# Fitting a minibinder to the strands of a LytTR domain

How does a small helical protein grip a surface made of β-strands? Strands offer backbone groups that need precisely placed hydrogen-bond partners, and here they also carry a mix of aromatic, aliphatic and charged side chains. The target is an HTH LytTR-type domain-containing protein from Larkinella, possibly just one domain of it.

Target sequence: MESTLVTHLSGWGNYTRIHYADGKEKVVCRTLKRALAKTPFSHFIRIHRKTAVNPFFVARIRWPANAQAGSARCIIKGSASPGGQSLTVSRRRIALVRRQFDQYHHVADGHS

Starting binder, 64 residues: PSEADYRKARRNIKFFIPELKKAIKEKGGEEAVSIDDPLREFLRRNGLLSEANFRLFKEVLRQQ

Folding the sequences together gives this model.
Amino acid sequence: MESTLVTHLSGWGNYTRIHYADGKEKVVCRTLKRALAKTPFSHFIRIHRKTAVNPFFVARIRWPANAQAGSARCIIKGSASPGGQSLTVSRRRIALVRRQFDQYHHVADGHS
Amino acid sequence: PSEADYRKARRNIKFFIPELKKAIKEKGGEEAVSIDDPLREFLRRNGLLSEANFRLFKEVLRQQ
């Protein structure tokens, strides 16, 4: 199983785009929900209706200061940008995403 | 890339997408299919192949 090189998945209608750390992309004829239902992507965290991330490739999450400040930003390692690729965490998923990430590695951020 | 570059890429990407979907269907739908190789071939056939255009079209495809 090769999910260790995959940074995130994006939904594309009835398809799922698979994004690799080296910038390559593949596509599979499977909805995002179905892709997440089993290995190798069952540990990915859905952050947006059309986006799920590999928690081992998340550099940090920038949480909003309060509910009115908007959505969170998920910063991905291995982006071409020095600050990392930024992905939206939908507002309605912020609480769940925070709980799911507590079991991984964002201790260094310490931010909420 | 200029706004004109993005408009051109958005126009052309519409012809690539059906080719990609056909390739996915021909693999039975269960195998992951490379986007990179078919996209480079599409750009080559249309006289558009460059690393800059490859990156631009991948960006535009992500927006679709």

All structures and binding effects here are computed, and only experiments could confirm them.

The binder has three helices. Helix 1 lies against target Trp12, Tyr15 and Val27. The following loop and the start of helix 2 run along the target strand containing Glu25 to Val27, and helix 3 reaches target Arg17 and Glu25. Each design mutates the best binder so far, called the template, and is compared with it.

## The loop and its neighboring helices

Does A32V, in the loop, weaken or strengthen the association? The prediction is that it weakens it. Binder Ala32 rests on target Lys26, and valine reaches Met1 and Ile18 as well. Extra contact need not mean a better fit: a branched side chain may crowd this spot or strain the loop. The template keeps alanine.

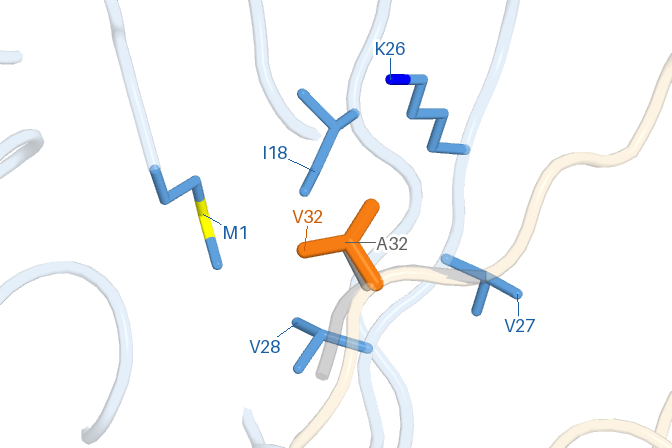
A32V beside target Met1, Ile18, Lys26, Val27 and Val28, with the old side chain gray, the new one orange and target residues blue. These views use one predicted model apiece and draw its polar contacts as dashes; the description keeps to bonds found in a majority of the models.

Should we worry that I24T/V33D/D36E might wreck binding? Yes, predicted binding is far worse, and no reliable bound arrangement emerges. In the template, Ile24 of helix 1 packs against target Tyr15, Val27 and Cys29, loop residue Val33 pairs backbones with target Val27, and Asp36 of helix 2 hydrogen-bonds to the backbone of target Glu25. Polar groups near the valine could be costly, but no single mutation can be blamed. All three are dropped.

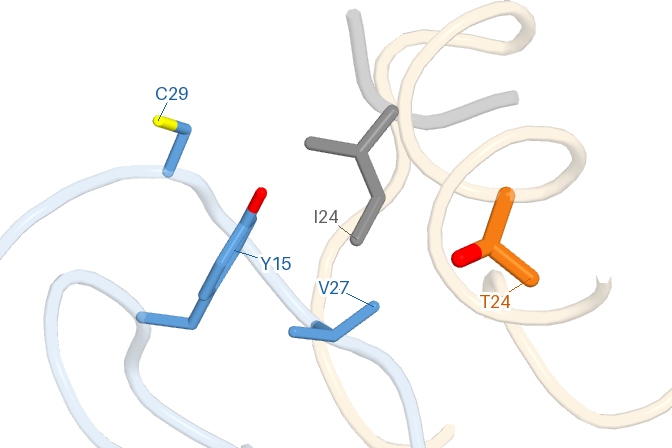
I24T, laid onto the template's pose, with target Tyr15, Val27 and Cys29.

Which way does A23L/E30D/L49S shift affinity? Upward, by prediction, so this becomes the template. Binder Asp30 keeps the salt bridge that Glu30 makes with target Arg30, on a shorter side chain. Position 23 in helix 1 and position 49 in a later loop have no lasting target contact before or after. The contacts do not reveal which mutation helps.

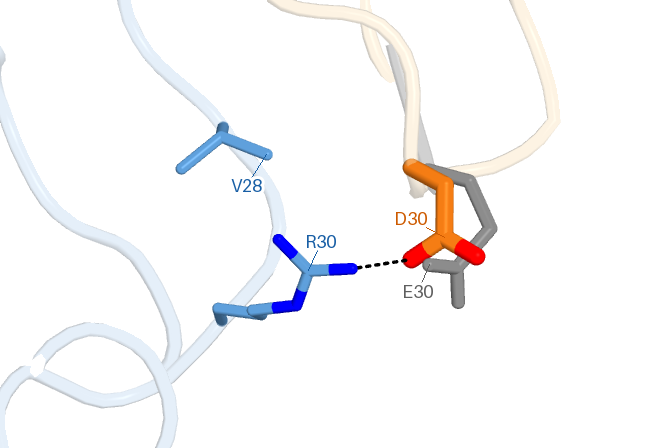
E30D with target Val28 and Arg30.

Does I24Y loosen or tighten the complex? It is predicted to loosen it greatly, leaving no trustworthy pose. Binder Ile24 sits against target Tyr15, Val27 and Cys29, where a large, rigid ring plausibly lacks room. Isoleucine stays.

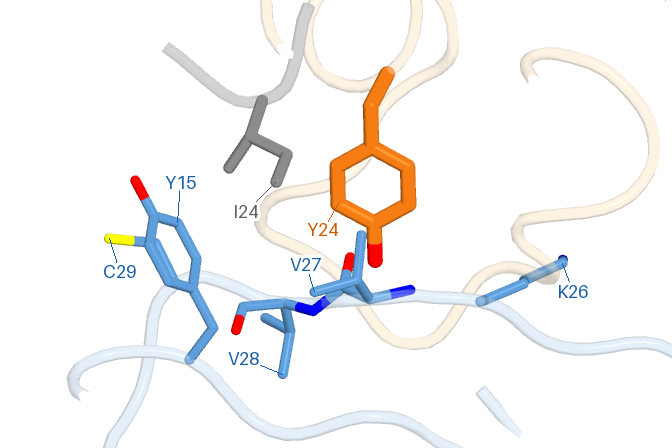
I24Y, laid onto the template's pose, with target Tyr15, Lys26, Val27, Val28 and Cys29.

## Along helices 1 and 2

Is N12R/E26Q/P38V cause for concern? No, it is expected to enhance binding, and all three carry forward. None of these positions, two in helix 1 and one in helix 2, steadily touches the target in either form. Elsewhere, binder Arg62 gains a hydrogen bond to the backbone of target Gly23, while binder Gly29 loses its backbone bond with target Cys29. The effect may be indirect, through the binder's shape or charge.

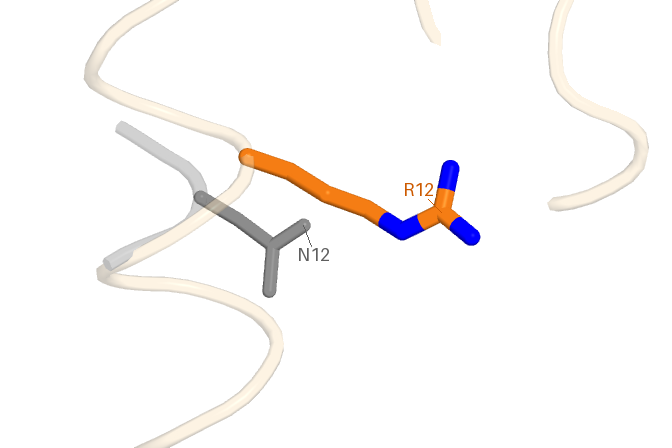
N12R, with no target residue close enough to be drawn.

Where does P18K, in helix 1, send affinity? Likely upward, and the template takes it. Neither proline nor lysine holds a contact with the target, and binder Arg62 loses its new bond, so the contacts do not explain the gain. Proline lacks the amide hydrogen that a helix uses for internal bonding, so replacing it may steady this helix.

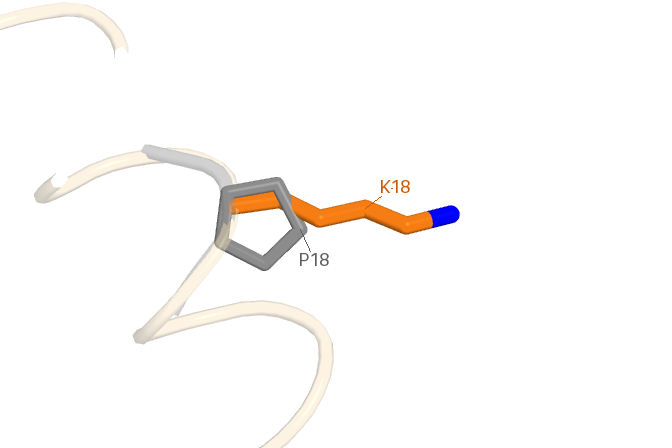
P18K, with no target residue near enough to be shown.

## Across the strand from Gly23 to Val28

Does the loop mutation E31R weaken or strengthen the association? Neither, in the prediction. Both glutamate and arginine only graze target Val27 and Val28, which may be why reversing the charge matters so little. The template keeps Glu31.

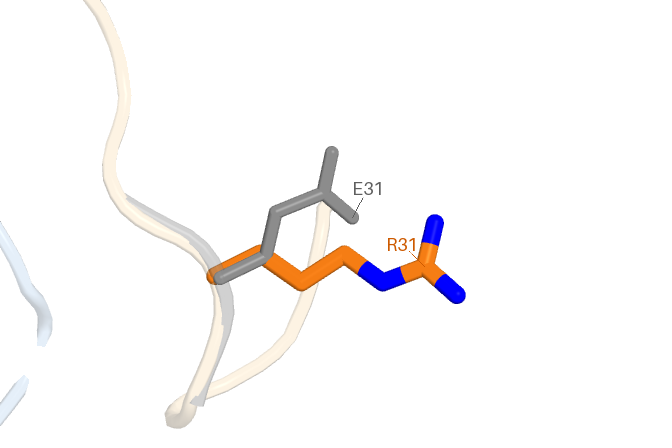
E31R, with no target residue within drawing range.

Might A32Y/I35R/L61Q spoil binding? Yes, it is predicted to worsen sharply, with no dependable pose. In the template, Ala32 touches target Met1 and Lys26. Ile35 of helix 2 pairs backbones with target Glu25 and packs along Glu25, Lys26 and Val27, while the backbone of Leu61 in helix 3 bonds to target Arg17. Bulk at 32 or a positive charge beside target Lys26 could each interfere, but their effects cannot be separated. None is kept.

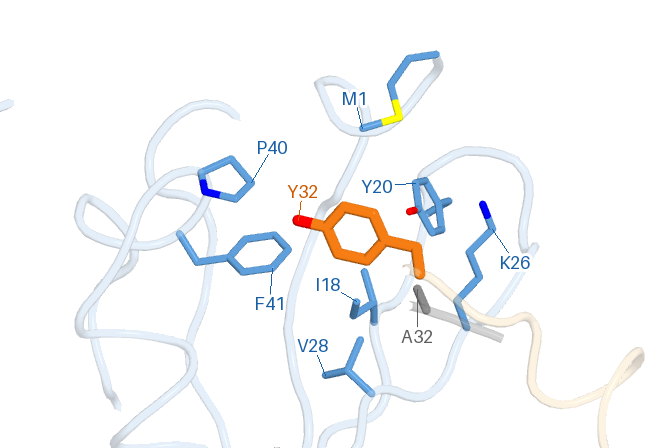
A32Y with target Met1, Ile18, Tyr20, Lys26, Val28, Pro40 and Phe41.

In which direction does I24Y move affinity on the present template? Steeply downward, by prediction, so it is set aside again. This time there is a pose. Tyrosine keeps isoleucine's partners, adds target Val28 and hydrogen-bonds to the backbone of target Cys29, while binder Asp30 packs against target Arg30. These additions do not account for the loss, but accommodating the ring may distort the surrounding fit.

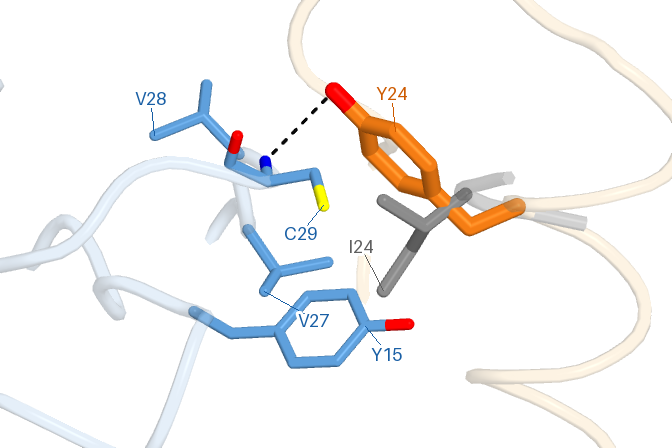
I24Y with target Tyr15, Val27, Val28 and Cys29.

Does G29A/D36E/Q64N make the association weaker or stronger? Much weaker, in the model, and it is discarded. Binder Ala29 packs on target Arg30, which glycine only brushes. Glu36 preserves aspartate's contacts with target Lys24 and Glu25, and the terminal Asn64 bonds through its backbone to target Trp12, which glutamine hardly reaches. However, binder Lys58 loses its salt bridge to target Glu25. That may contribute, though the responsible mutation is unknown.

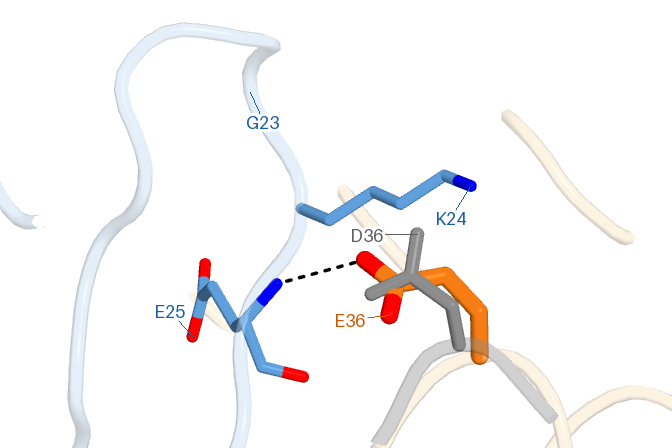
D36E with target Gly23, Lys24 and Glu25.

## Around target Tyr15 and Arg30

Should L20M/K21E/D30N worry us? Yes, binding is predicted to worsen, so the template stands. Binder Leu20 in helix 1 packs against target Trp12 and Val27, whereas methionine merely skims Val27. Glu21 still lies on target Tyr15, as lysine does. Neutral Asn30 trades the salt bridge with target Arg30 for a hydrogen bond. Lost packing and lost charge pairing are both plausible causes.

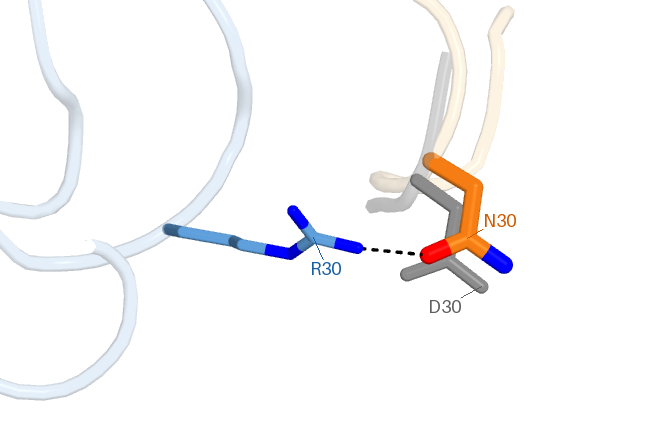
D30N with target Arg30.

Which way does K25M/A32M/L61Q push affinity? Far downward, by prediction, and it is not adopted. Met25 in helix 1 packs on target Tyr15, which lysine scarcely meets. Met32 adds target Ile18 and Phe41 to alanine's partners, and binder Arg62 regains its bond to target Gly23. But Gln61 loses leucine's backbone bond to target Arg17, and binder Leu20 slips off target Val27. Crowding at 32 would fit the valine and tyrosine results, although only valine is tested alone.

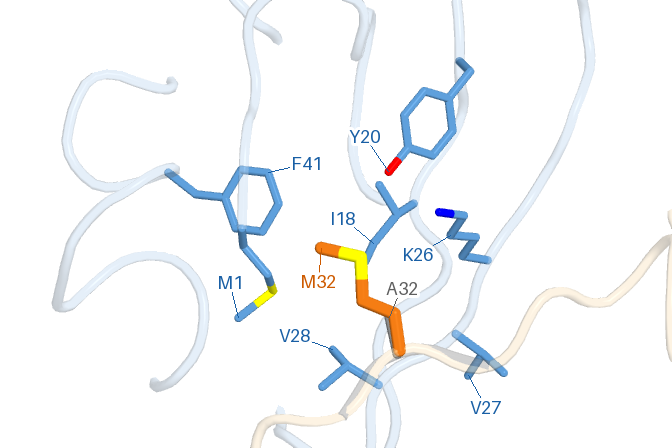
A32M with target Met1, Ile18, Tyr20, Lys26, Val27, Val28 and Phe41.

Does I24A weaken or strengthen the association? It is predicted to strengthen it, and becomes the template. Alanine retains target Tyr15 but gives up Val27 and Cys29. In exchange, binder Lys25 packs on target Cys29, and the backbones of binder Lys21 and Gly29 bond to target Tyr15 and Arg30, respectively. A methyl group seemingly lets helix 1 settle closer. This fits tyrosine's poor showing, while the threonine design carries too many other mutations to test the idea.

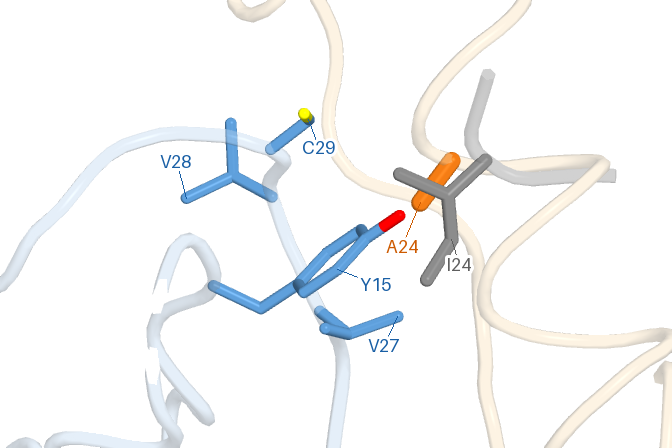
I24A with target Tyr15, Val27, Val28 and Cys29.

Could E31P/V33L/K58R damage binding? Yes, a large decline is predicted, and the mutations are dropped. Pro31 loses glutamate's faint target contact. Leu33 keeps the backbone pairing with target Val27, and Arg58 keeps lysine's bonds to target Gly23 and Glu25 while adding packing on Glu25. The losses lie nearby: binder Gly29 releases target Arg30, and binder Asp36 releases target Lys24 and Glu25. Proline may reshape the loop, but it is not tested alone.

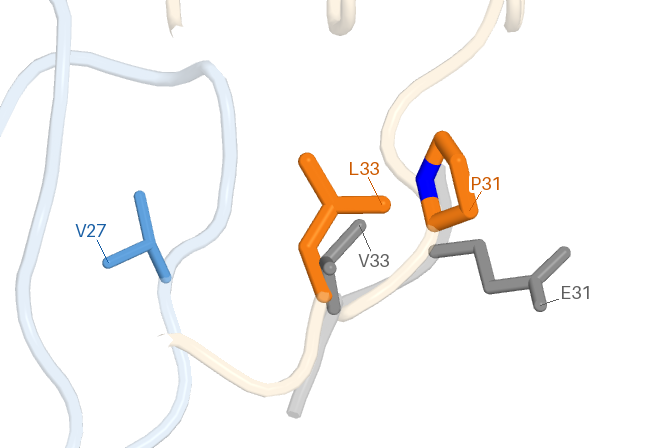
V33L and E31P with target Val27.

In which direction does G29D shift affinity? Neither; it is likely about unchanged. Aspartate keeps glycine's backbone bond to target Arg30 and adds a salt bridge to target Arg34. The cost of shedding water or restricting the loop may cancel the gain. Gly29 remains.

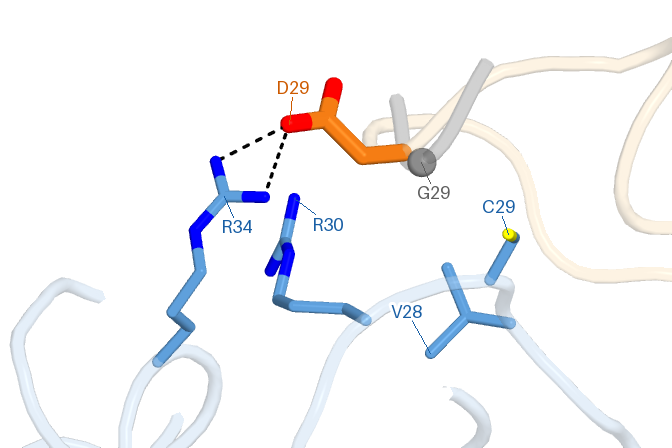
G29D with target Val28, Cys29, Arg30 and Arg34.

Does K21R weaken or strengthen the association? It is expected to do neither. Like lysine, arginine packs against target Trp12 and Tyr15 and bonds to Tyr15 through its backbone. Either long, positive side chain seems to suit these rings, and the template keeps lysine.

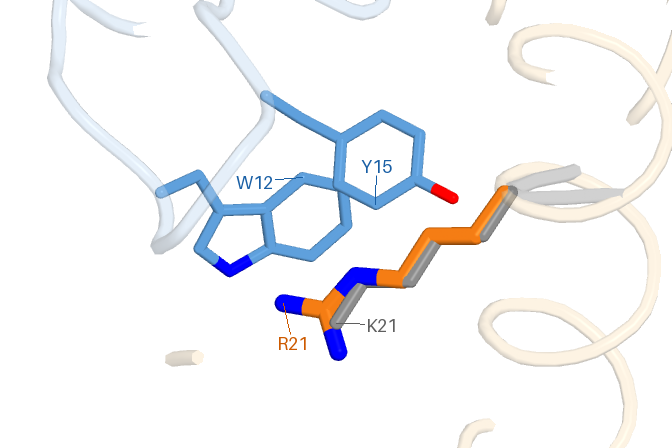
K21R with target Trp12 and Tyr15.

## The whole interface

The best design overall carries N12R/P18K/A23L/I24A/E26Q/E30D/P38V/L49S. Its predicted binding is far better than the starting binder's, and its interface is modelled with confidence.

Final binder: PSEADYRKARRRIKFFIKELKKLAKQKGGDEAVSIDDVLREFLRRNGLSSEANFRLFKEVLRQQ

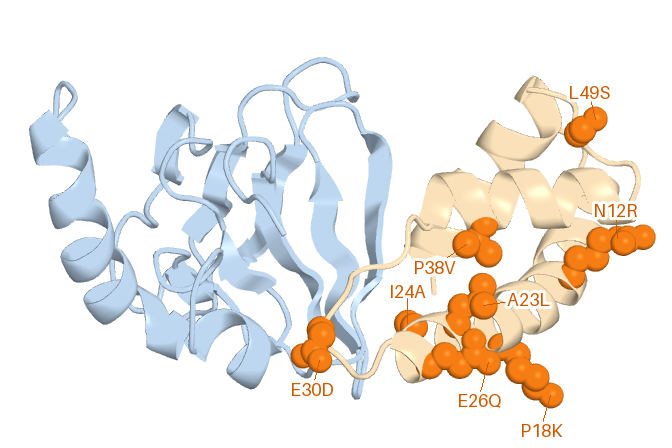
The final complex, with the target pale blue, the binder pale orange and side chains that differ from the start as orange spheres.

What does this target want from a binder? The predictions favor backbone pairing along its strand, with binder Val33 opposite target Val27 and binder Ile35 opposite target Glu25. The best design covers target Trp12 with nonpolar Ile17, Leu20 and Leu61, and target Val27 with Leu20 and Ile35. Lysine or arginine serves at binder position 21, against the aromatic rings. The favored polar arrangement puts an acid at binder position 30 facing target Arg30, with binder Lys58 and Asp36 holding the strand from Gly23 to Glu25, though these preferences rest on combined mutations.

Single mutations give firmer guidance. The predictions favor alanine at binder positions 24 and 32 and lysine over proline at 18. They argue against an aromatic ring at 24, against valine and probably anything larger at 32, and against assuming that an added contact makes a better design.